The surface this nanobody covers is a helical patch on a HEAT repeat domain-containing protein from Bacillales, where leucine, isoleucine and proline side chains lie among lysines and small polar residues. Nothing here is measured: the structures and binding effects are all computational predictions.

The target sequence, possibly one domain of the full protein, is: MALYGEEFDLIQDTLVKFSNSEDENIRGIAILCYGDLARIYGNIDKNLVLPIVSKGLKDKSSFVKGHSNSALDDIKFFVK

The starting nanobody is: QVQLVESGGGLVQAGGSLRLSCAASGLDFDFFNIGWFRQAPGKEREFVAAILVVDPTEYADSVKGRFTISRDNSKNTQYLQMNSLKPEDTAVYYCAAAELSADFTEEEIDYWGQGTQVTVSS

Structure prediction before any mutation:
Amino acid sequence: MALYGEEFDLIQDTLVKFSNSEDENIRGIAILCYGDLARIYGNIDKNLVLPIVSKGLKDKSSFVKGHSNSALDDIKFFVK
Amino acid sequence: QVQLVESGGGLVQAGGSLRLSCAASGLDFDFFNIGWFRQAPGKEREFVAAILVVDPTEYADSVKGRFTISRDNSKNTQYLQMNSLKPEDTAVYYCAAAELSADFTEEEIDYWGQGTQVTVSS
């Protein structure tokens, strides 16, 4: 049984809720965490995550846009 | 060194079909919004169809129900199936790619193909 796979999926799913927060700080940090996951695991669920990052890249908050760009860079670099 | 290369254009009778291809090199389709614009003689370039990361498929009203966009990520190629062609569809068709941070509008396209001519005769 791949227990670490379940935790990885759970973390990604949990971050979806935070990425939709009305608080720009919570939203931005949640998106940045997807970059951290890509760095740590060398993988991400692109179908789940890339739409979230793409929306963050167009966010009205410069904080969220900056973190979305960082997350995208990490995903591009670490996910094969 | 991004290249978008269109193919599949040509001359077809009204009511016929064509399938356009856009082969990409130097970019990964997962990280771009990719689609098609067209420009008829004497007219401005207009949106036709796109596969977007957020909203996977959009079509201009004038082509809905007749055109189908699809992609094969293993070949880094996007296709535009054009059915029930009309003389009004005559144009140069351009493959276009925009980074995810951009809107999919003519002004914000990052990469354009060279275009392929589609001519629909009566």

Numbering runs sequentially along each chain, with no antibody scheme. Initially, CDR1 pairs Asp30 with target Lys46 and rests Phe31 against target Leu50, Leu72, Ile75 and Lys76. In CDR2, Val53 lies on target Leu50 and Pro51. CDR3 reaches target Ser54 through Leu100, Leu57 through Ser101, and Lys58 through Ala102 and Asp103. Each step mutates the best design so far, called the reference, which changes only when a variant improves on it.

With A102T in CDR3, predicted binding holds steady. Threonine keeps the hydrogen bond that alanine makes to target Lys58. That bond uses the binder's backbone, which probably explains the indifference to a slightly larger side chain. Ala102 stays.

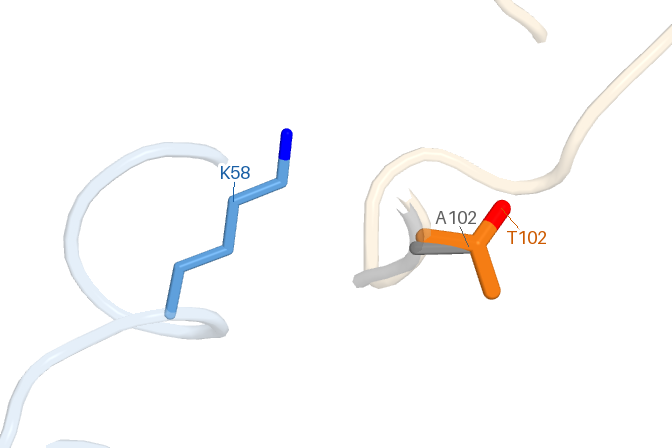
A102T beside target Lys58, with the old side chain gray, the new one orange and target residues blue, as in all the close-ups. In every panel, a dashed line is a polar contact in that particular model; the text follows the consensus of the predictions, so the two can differ.

With S101A and D103Q, both in CDR3, the modelled complex seems more loosely bound. Ser101 had touched target Leu57, and Asp103 had formed a salt bridge with target Lys58, which neutral glutamine cannot do. The variant has no reliable pose, so the lost charge is only a suspect. Neither mutation is kept.

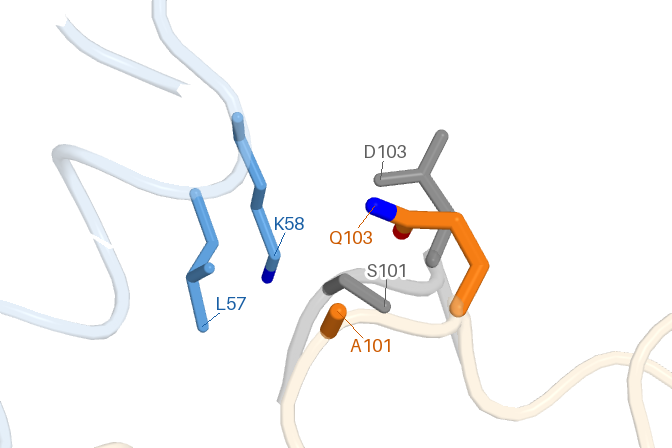
S101A and D103Q with target Leu57 and Lys58.

The predicted effect of D30N in CDR1 together with L100I in CDR3 is detrimental. Asparagine removes the charge that paired with target Lys46, while isoleucine moves a branch next to the backbone that bonded to target Ser54. The binder cannot be placed with confidence, and this step does not separate the two mutations. Both are dropped.

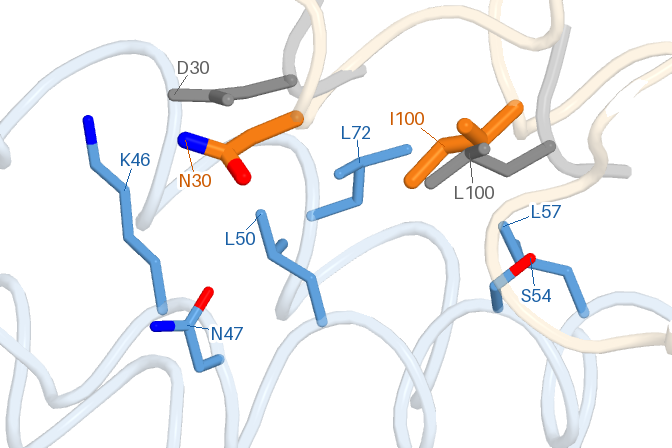
D30N and L100I with target Lys46, Asn47, Leu50, Ser54, Leu57 and Leu72.

The variant with V53P in CDR2 and A102I in CDR3 is expected to bind more weakly than the reference. Proline shifts from target Leu50 and Pro51 to Pro51 and Ser54, and Ile102 only grazes target Lys58, without the backbone bond. Binder Val54 gains contact with target Lys55, but Leu100 loses its bond to target Ser54. The lost hydrogen bonds may outweigh the new packing, and the pair is discarded.

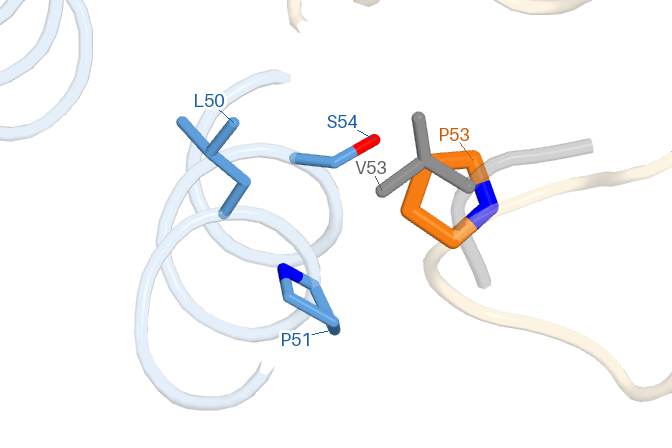
V53P with target Leu50, Pro51 and Ser54.

With L52D in CDR2, predicted binding improves. Neither side chain makes a lasting contact with the target. Elsewhere, binder Val54 settles against target Lys55 and Phe31 leaves target Leu72, which hardly explains the gain. An added negative charge may simply suit a lysine-rich surface. This variant becomes the reference.

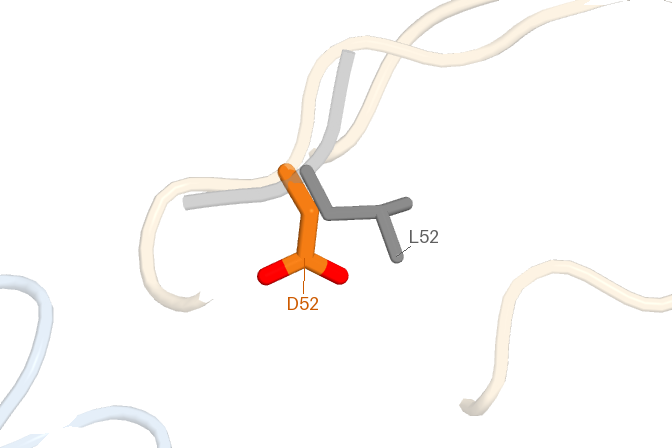
L52D, with no target residue close enough to be drawn.

With D30S in CDR1 and E58D in CDR2, the modelled complex seems about as tightly bound. Serine replaces the salt bridge to target Lys46 with a hydrogen bond, and Phe31 now leans on that lysine too, perhaps compensating. Binder position 58 has no persistent contact with either acid. The reference is unchanged.

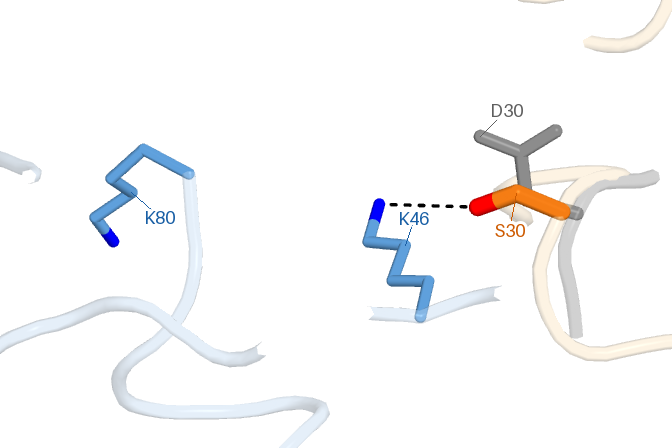
D30S with target Lys46 and Lys80.

The predicted effect of L100I alone is unfavorable. Leucine's backbone bond to target Ser54 gives way to isoleucine packing on target Leu72. Phe31 also gains Leu72 and Val53 gains target Pro51, but Ser101 leaves target Leu57 and the Asp103 bridge to target Lys58 breaks. In this setting, the extra packing apparently cannot pay for CDR3's lost polar contacts. Leu100 stays.

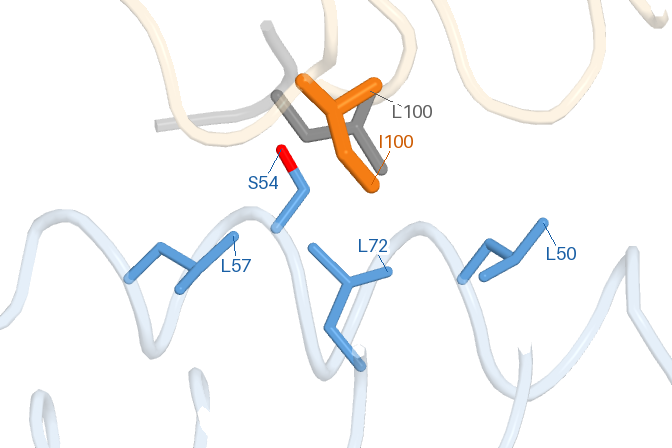
L100I with target Leu50, Ser54, Leu57 and Leu72.

The variant with F31D in CDR1 and D103Q in CDR3 is expected to bind far more weakly than the reference, and no dependable pose emerges. The ring had covered target Leu50, Ile75 and Lys76, a largely greasy spot where a carboxylate would be costly to bury. Glutamine also forfeits the salt bridge to target Lys58, so the blame cannot be divided. Neither is retained.

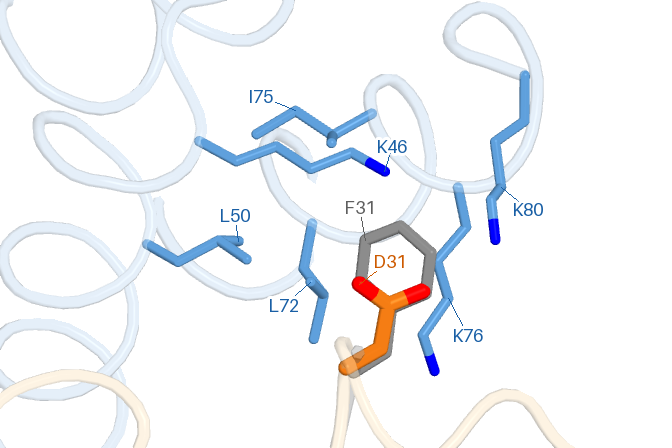
F31D, laid onto the earlier design's pose, with target Lys46, Leu50, Leu72, Ile75 and Lys76.

With F32Y in CDR1, predicted binding is essentially unchanged. Phenylalanine has no regular contact here, and tyrosine merely brushes target Lys76, while Phe31 picks up target Lys46. The added hydroxyl seems too peripheral to matter, and Phe32 remains.

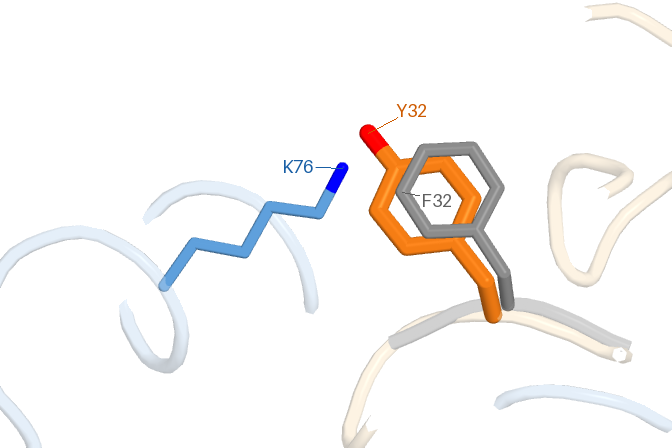
F32Y beside target Lys76.

With D30L in CDR1 and V54D in CDR2, the modelled complex seems more tightly bound. Leu30 packs against target Lys46 and Asn47, while binder Asp28 takes over the Lys46 salt bridge and Phe31 also touches that lysine. Asp54 keeps valine's packing on target Pro51 and Lys55, and adds packing and a hydrogen bond at target Ser54 and a salt bridge to target Lys58. Binder Asp52 now pairs with Lys58 as well.

CDR3, meanwhile, gives up its links from Leu100, Ser101 and Asp103 to target Ser54, Leu57 and Lys58, so CDR2 has effectively taken over that end of the patch. Both mutations enter the reference, and they share the credit.

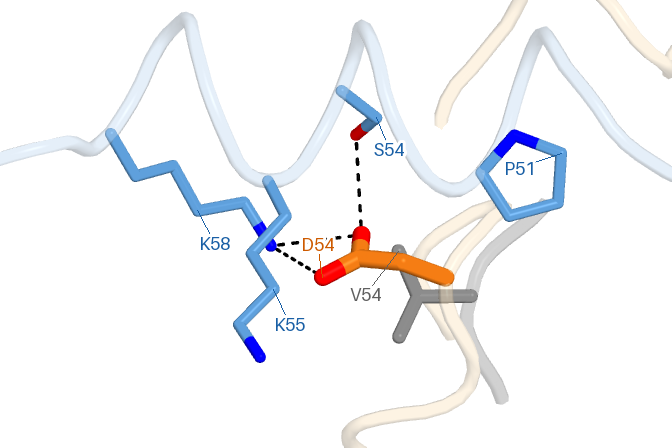
V54D with target Pro51, Ser54, Lys55 and Lys58.

The predicted effect of V53L with D54V, both in CDR2, is strongly detrimental. Leucine presses on target Leu50, Pro51 and Ser54, which Val53 only skims in this reference. Val54 keeps the packing but cannot make aspartate's hydrogen bond to target Ser54 or bridge to Lys58, a plausible cause. Leu100 moves from target Leu72 to Ser54, and CDR1 loses some packing on target Lys46 and Asn47. The reference stands.

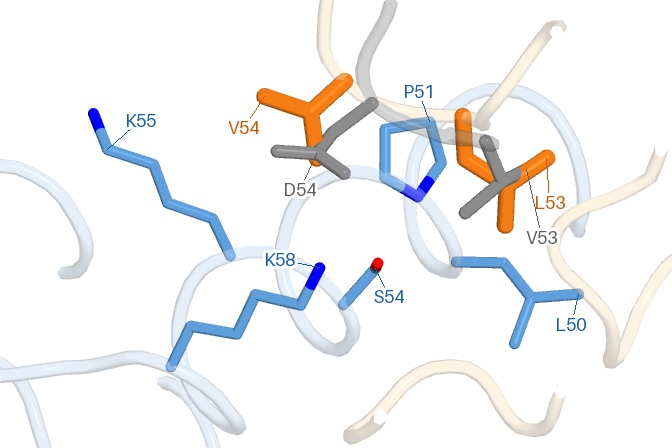
V53L and D54V with target Leu50, Pro51, Ser54, Lys55 and Lys58.

The variant with D54M and L100I is expected to bind far more weakly than the reference. Methionine lies on target Pro51 and Lys55 but offers nothing in place of aspartate's polar bonds to target Ser54 and Lys58. Ile100 extends leucine's contact with target Leu72 to Ser54 and Leu57. Again a large loss accompanies removal of the acid, though with a second mutation present. Both are set aside.

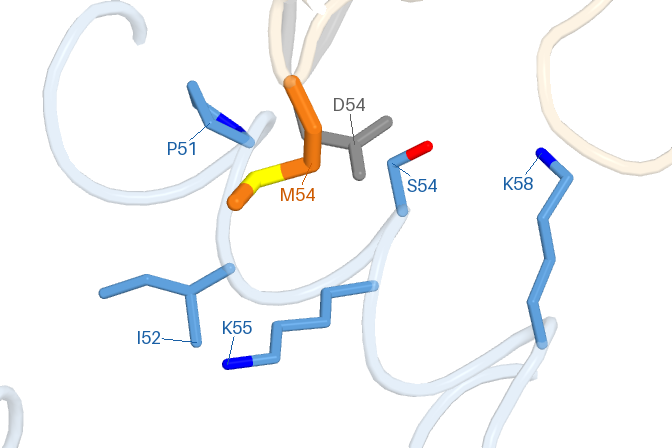
D54M with target Pro51, Ile52, Ser54, Lys55 and Lys58.

With V53L alone, predicted binding weakens. Leucine again packs more fully than valine on target Leu50, Pro51 and Ser54, but Asp28 loses its bridge to target Lys46 and Leu30 leaves target Asn47. The extra bulk may lever CDR1 away. The loss is smaller than with D54V included, suggesting that D54V carried its own cost. Val53 stays.

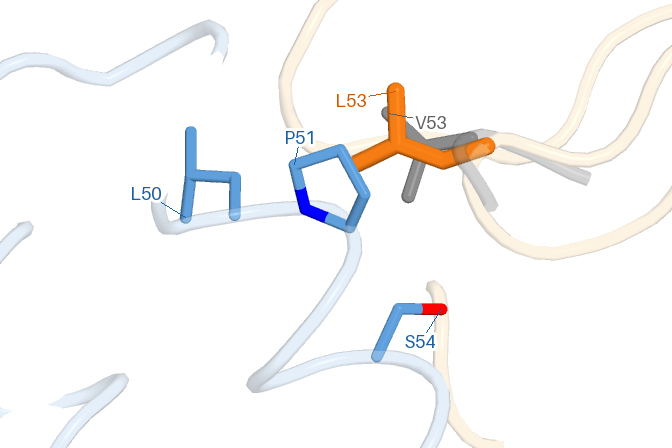
V53L with target Leu50, Pro51 and Ser54.

With D54Q, the modelled complex seems more loosely bound. Glutamine touches target Ser54 and Lys55 and hydrogen-bonds to the backbone of target Pro51, but lacks aspartate's bonds to Ser54 and Lys58. CDR3 recovers its old links to target Ser54, Leu57 and Lys58, while CDR1 loses contacts with target Lys46 and Asn47. Polarity alone appears insufficient without aspartate's charge and short reach, so Asp54 remains.

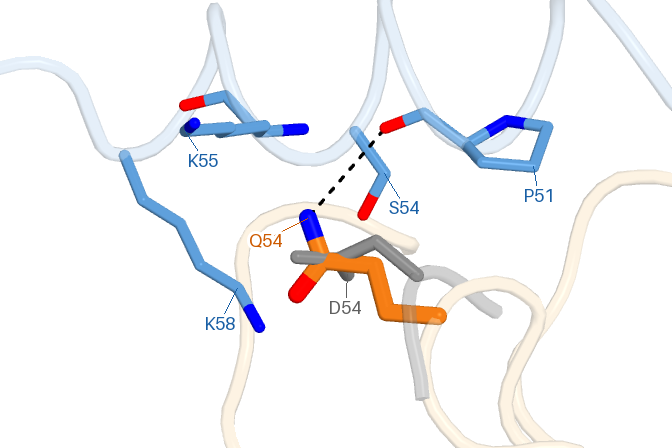
D54Q with target Pro51, Ser54, Lys55 and Lys58.

The predicted effect of L30I in CDR1 is severely detrimental. Isoleucine touches target Leu50 instead of Lys46 and Asn47, and Leu100 comes off target Leu72. Since the two side chains are isomers, shape is the likely issue, although these contacts scarcely account for so large a drop. Leu30 is kept.

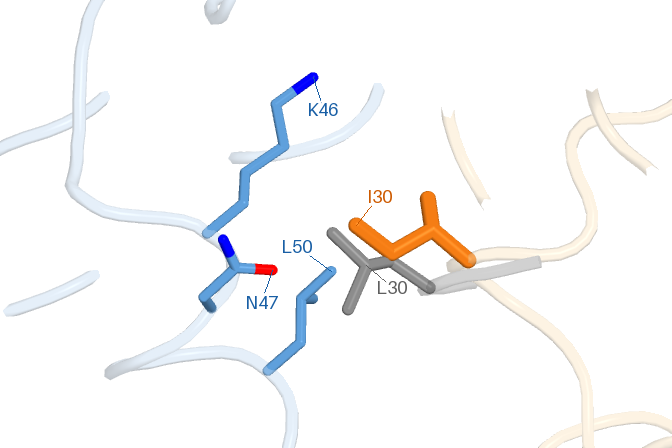
L30I with target Lys46, Asn47 and Leu50.

The L100I variant, made on the present reference, is expected to bind more strongly. Where leucine touches only target Leu72, isoleucine also reaches Ser54 and Leu57. The CDR3 bonds that this mutation disrupted earlier are already gone, so the wider packing presumably comes without that price. It becomes the reference, and its benefit points to D54M as the source of their joint loss.

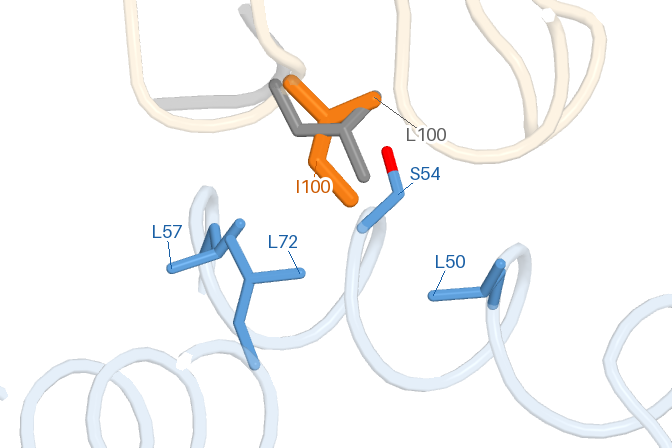
L100I with target Leu50, Ser54, Leu57 and Leu72.

With E99D in CDR3, predicted binding improves. Both acids form a salt bridge with target Lys76, but aspartate is shorter and less flexible, and may seat the binder slightly differently. Val53 now packs on target Leu50 and Ser54, while Phe31 loses target Leu72 and Ile100 loses target Leu57. That mixed exchange does not clearly explain the gain. Asp99 joins the reference.

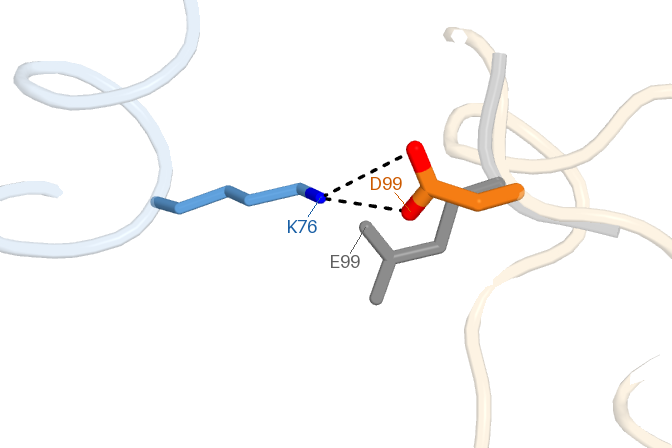
E99D beside target Lys76.

With L30A and F31G in CDR1, the modelled complex seems far more loosely bound, and the binder adopts a different pose. Ala30 abandons target Lys46 and Asn47 for Pro51 and a backbone bond to target Ser54. Gly31 just brushes target Leu50, whereas the ring covered Lys46, Leu50, Ile75 and Lys76. Removing both large side chains probably unmoors the loop, and neither mutation is kept.

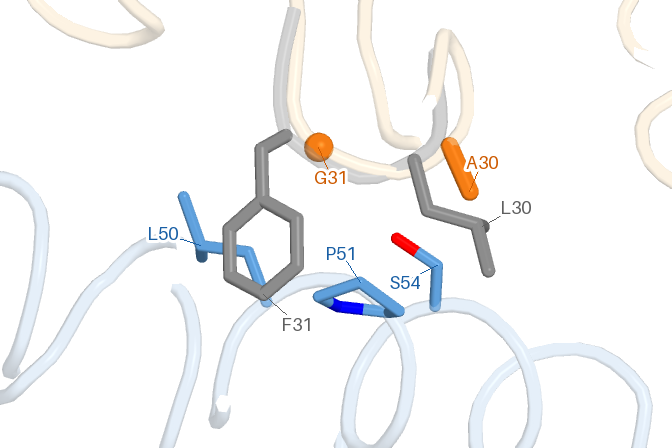
L30A and F31G with target Leu50, Pro51 and Ser54, the old binder laid onto the new pose.

The predicted effect of F31Q alone is strongly detrimental. Glutamine makes only glancing contact with target Lys46 and Leu50 and none with Ile75 or Lys76, and the Asp28 bridge to Lys46 goes too. Together with the aspartate and glycine variants, this suggests that the site needs a broad hydrophobic side chain. Phe31 stays.

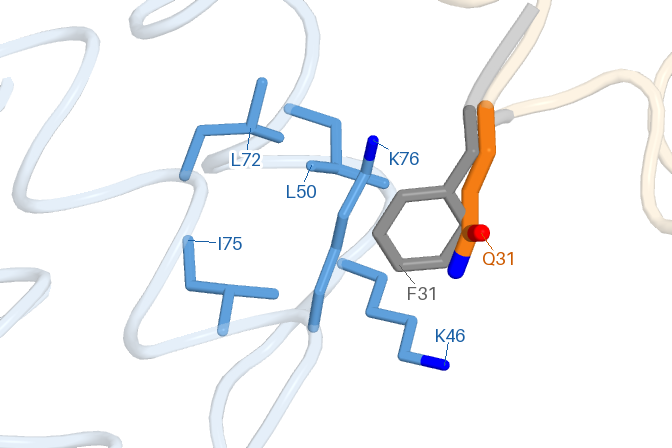
F31Q with target Lys46, Leu50, Leu72, Ile75 and Lys76.

The best design overall carries D30L, L52D, V54D, E99D and L100I. It is predicted to bind far better than the starting nanobody, with a confidently modelled interface.

Its sequence is: QVQLVESGGGLVQAGGSLRLSCAASGLDFLFFNIGWFRQAPGKEREFVAAIDVDDPTEYADSVKGRFTISRDNSKNTQYLQMNSLKPEDTAVYYCAAADISADFTEEEIDYWGQGTQVTVSS

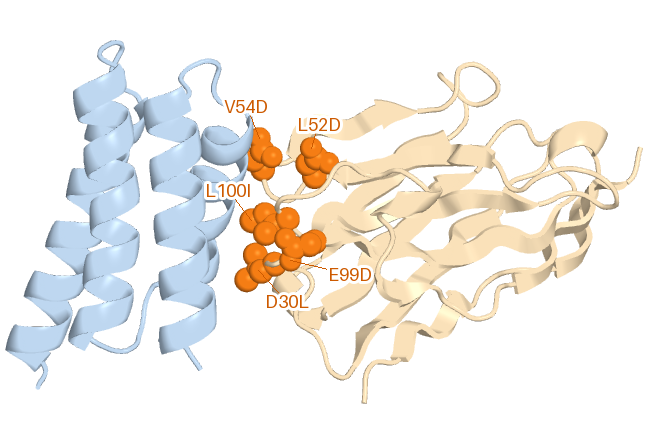
The whole final complex, with the target pale blue, the binder pale orange and the side chains that differ from the start as orange spheres.

For this target, the predictions favor hydrophobic packing bordered by acids that meet its lysines. On the binder, Phe31 supplies a broad ring over target Lys46, Leu50, Ile75 and Lys76, and Leu30 fits against target Lys46 and Asn47. A compact Val53 suits target Leu50, Pro51 and Ser54. Around them, binder Asp28 pairs with target Lys46, Asp99 with target Lys76, and Asp52 and Asp54 with target Lys58, with Asp54 also hydrogen-bonding to target Ser54. Ile100, against target Ser54 and Leu72, is favored in the arrangement where CDR2 holds Lys58, and disfavored where CDR3 holds it.

The predictions argue against small or polar replacements for Phe31, a neutral residue in place of Asp54, isoleucine at binder position 30 and extra bulk at binder position 53. Added packing tends not to pay here when it costs a salt bridge elsewhere.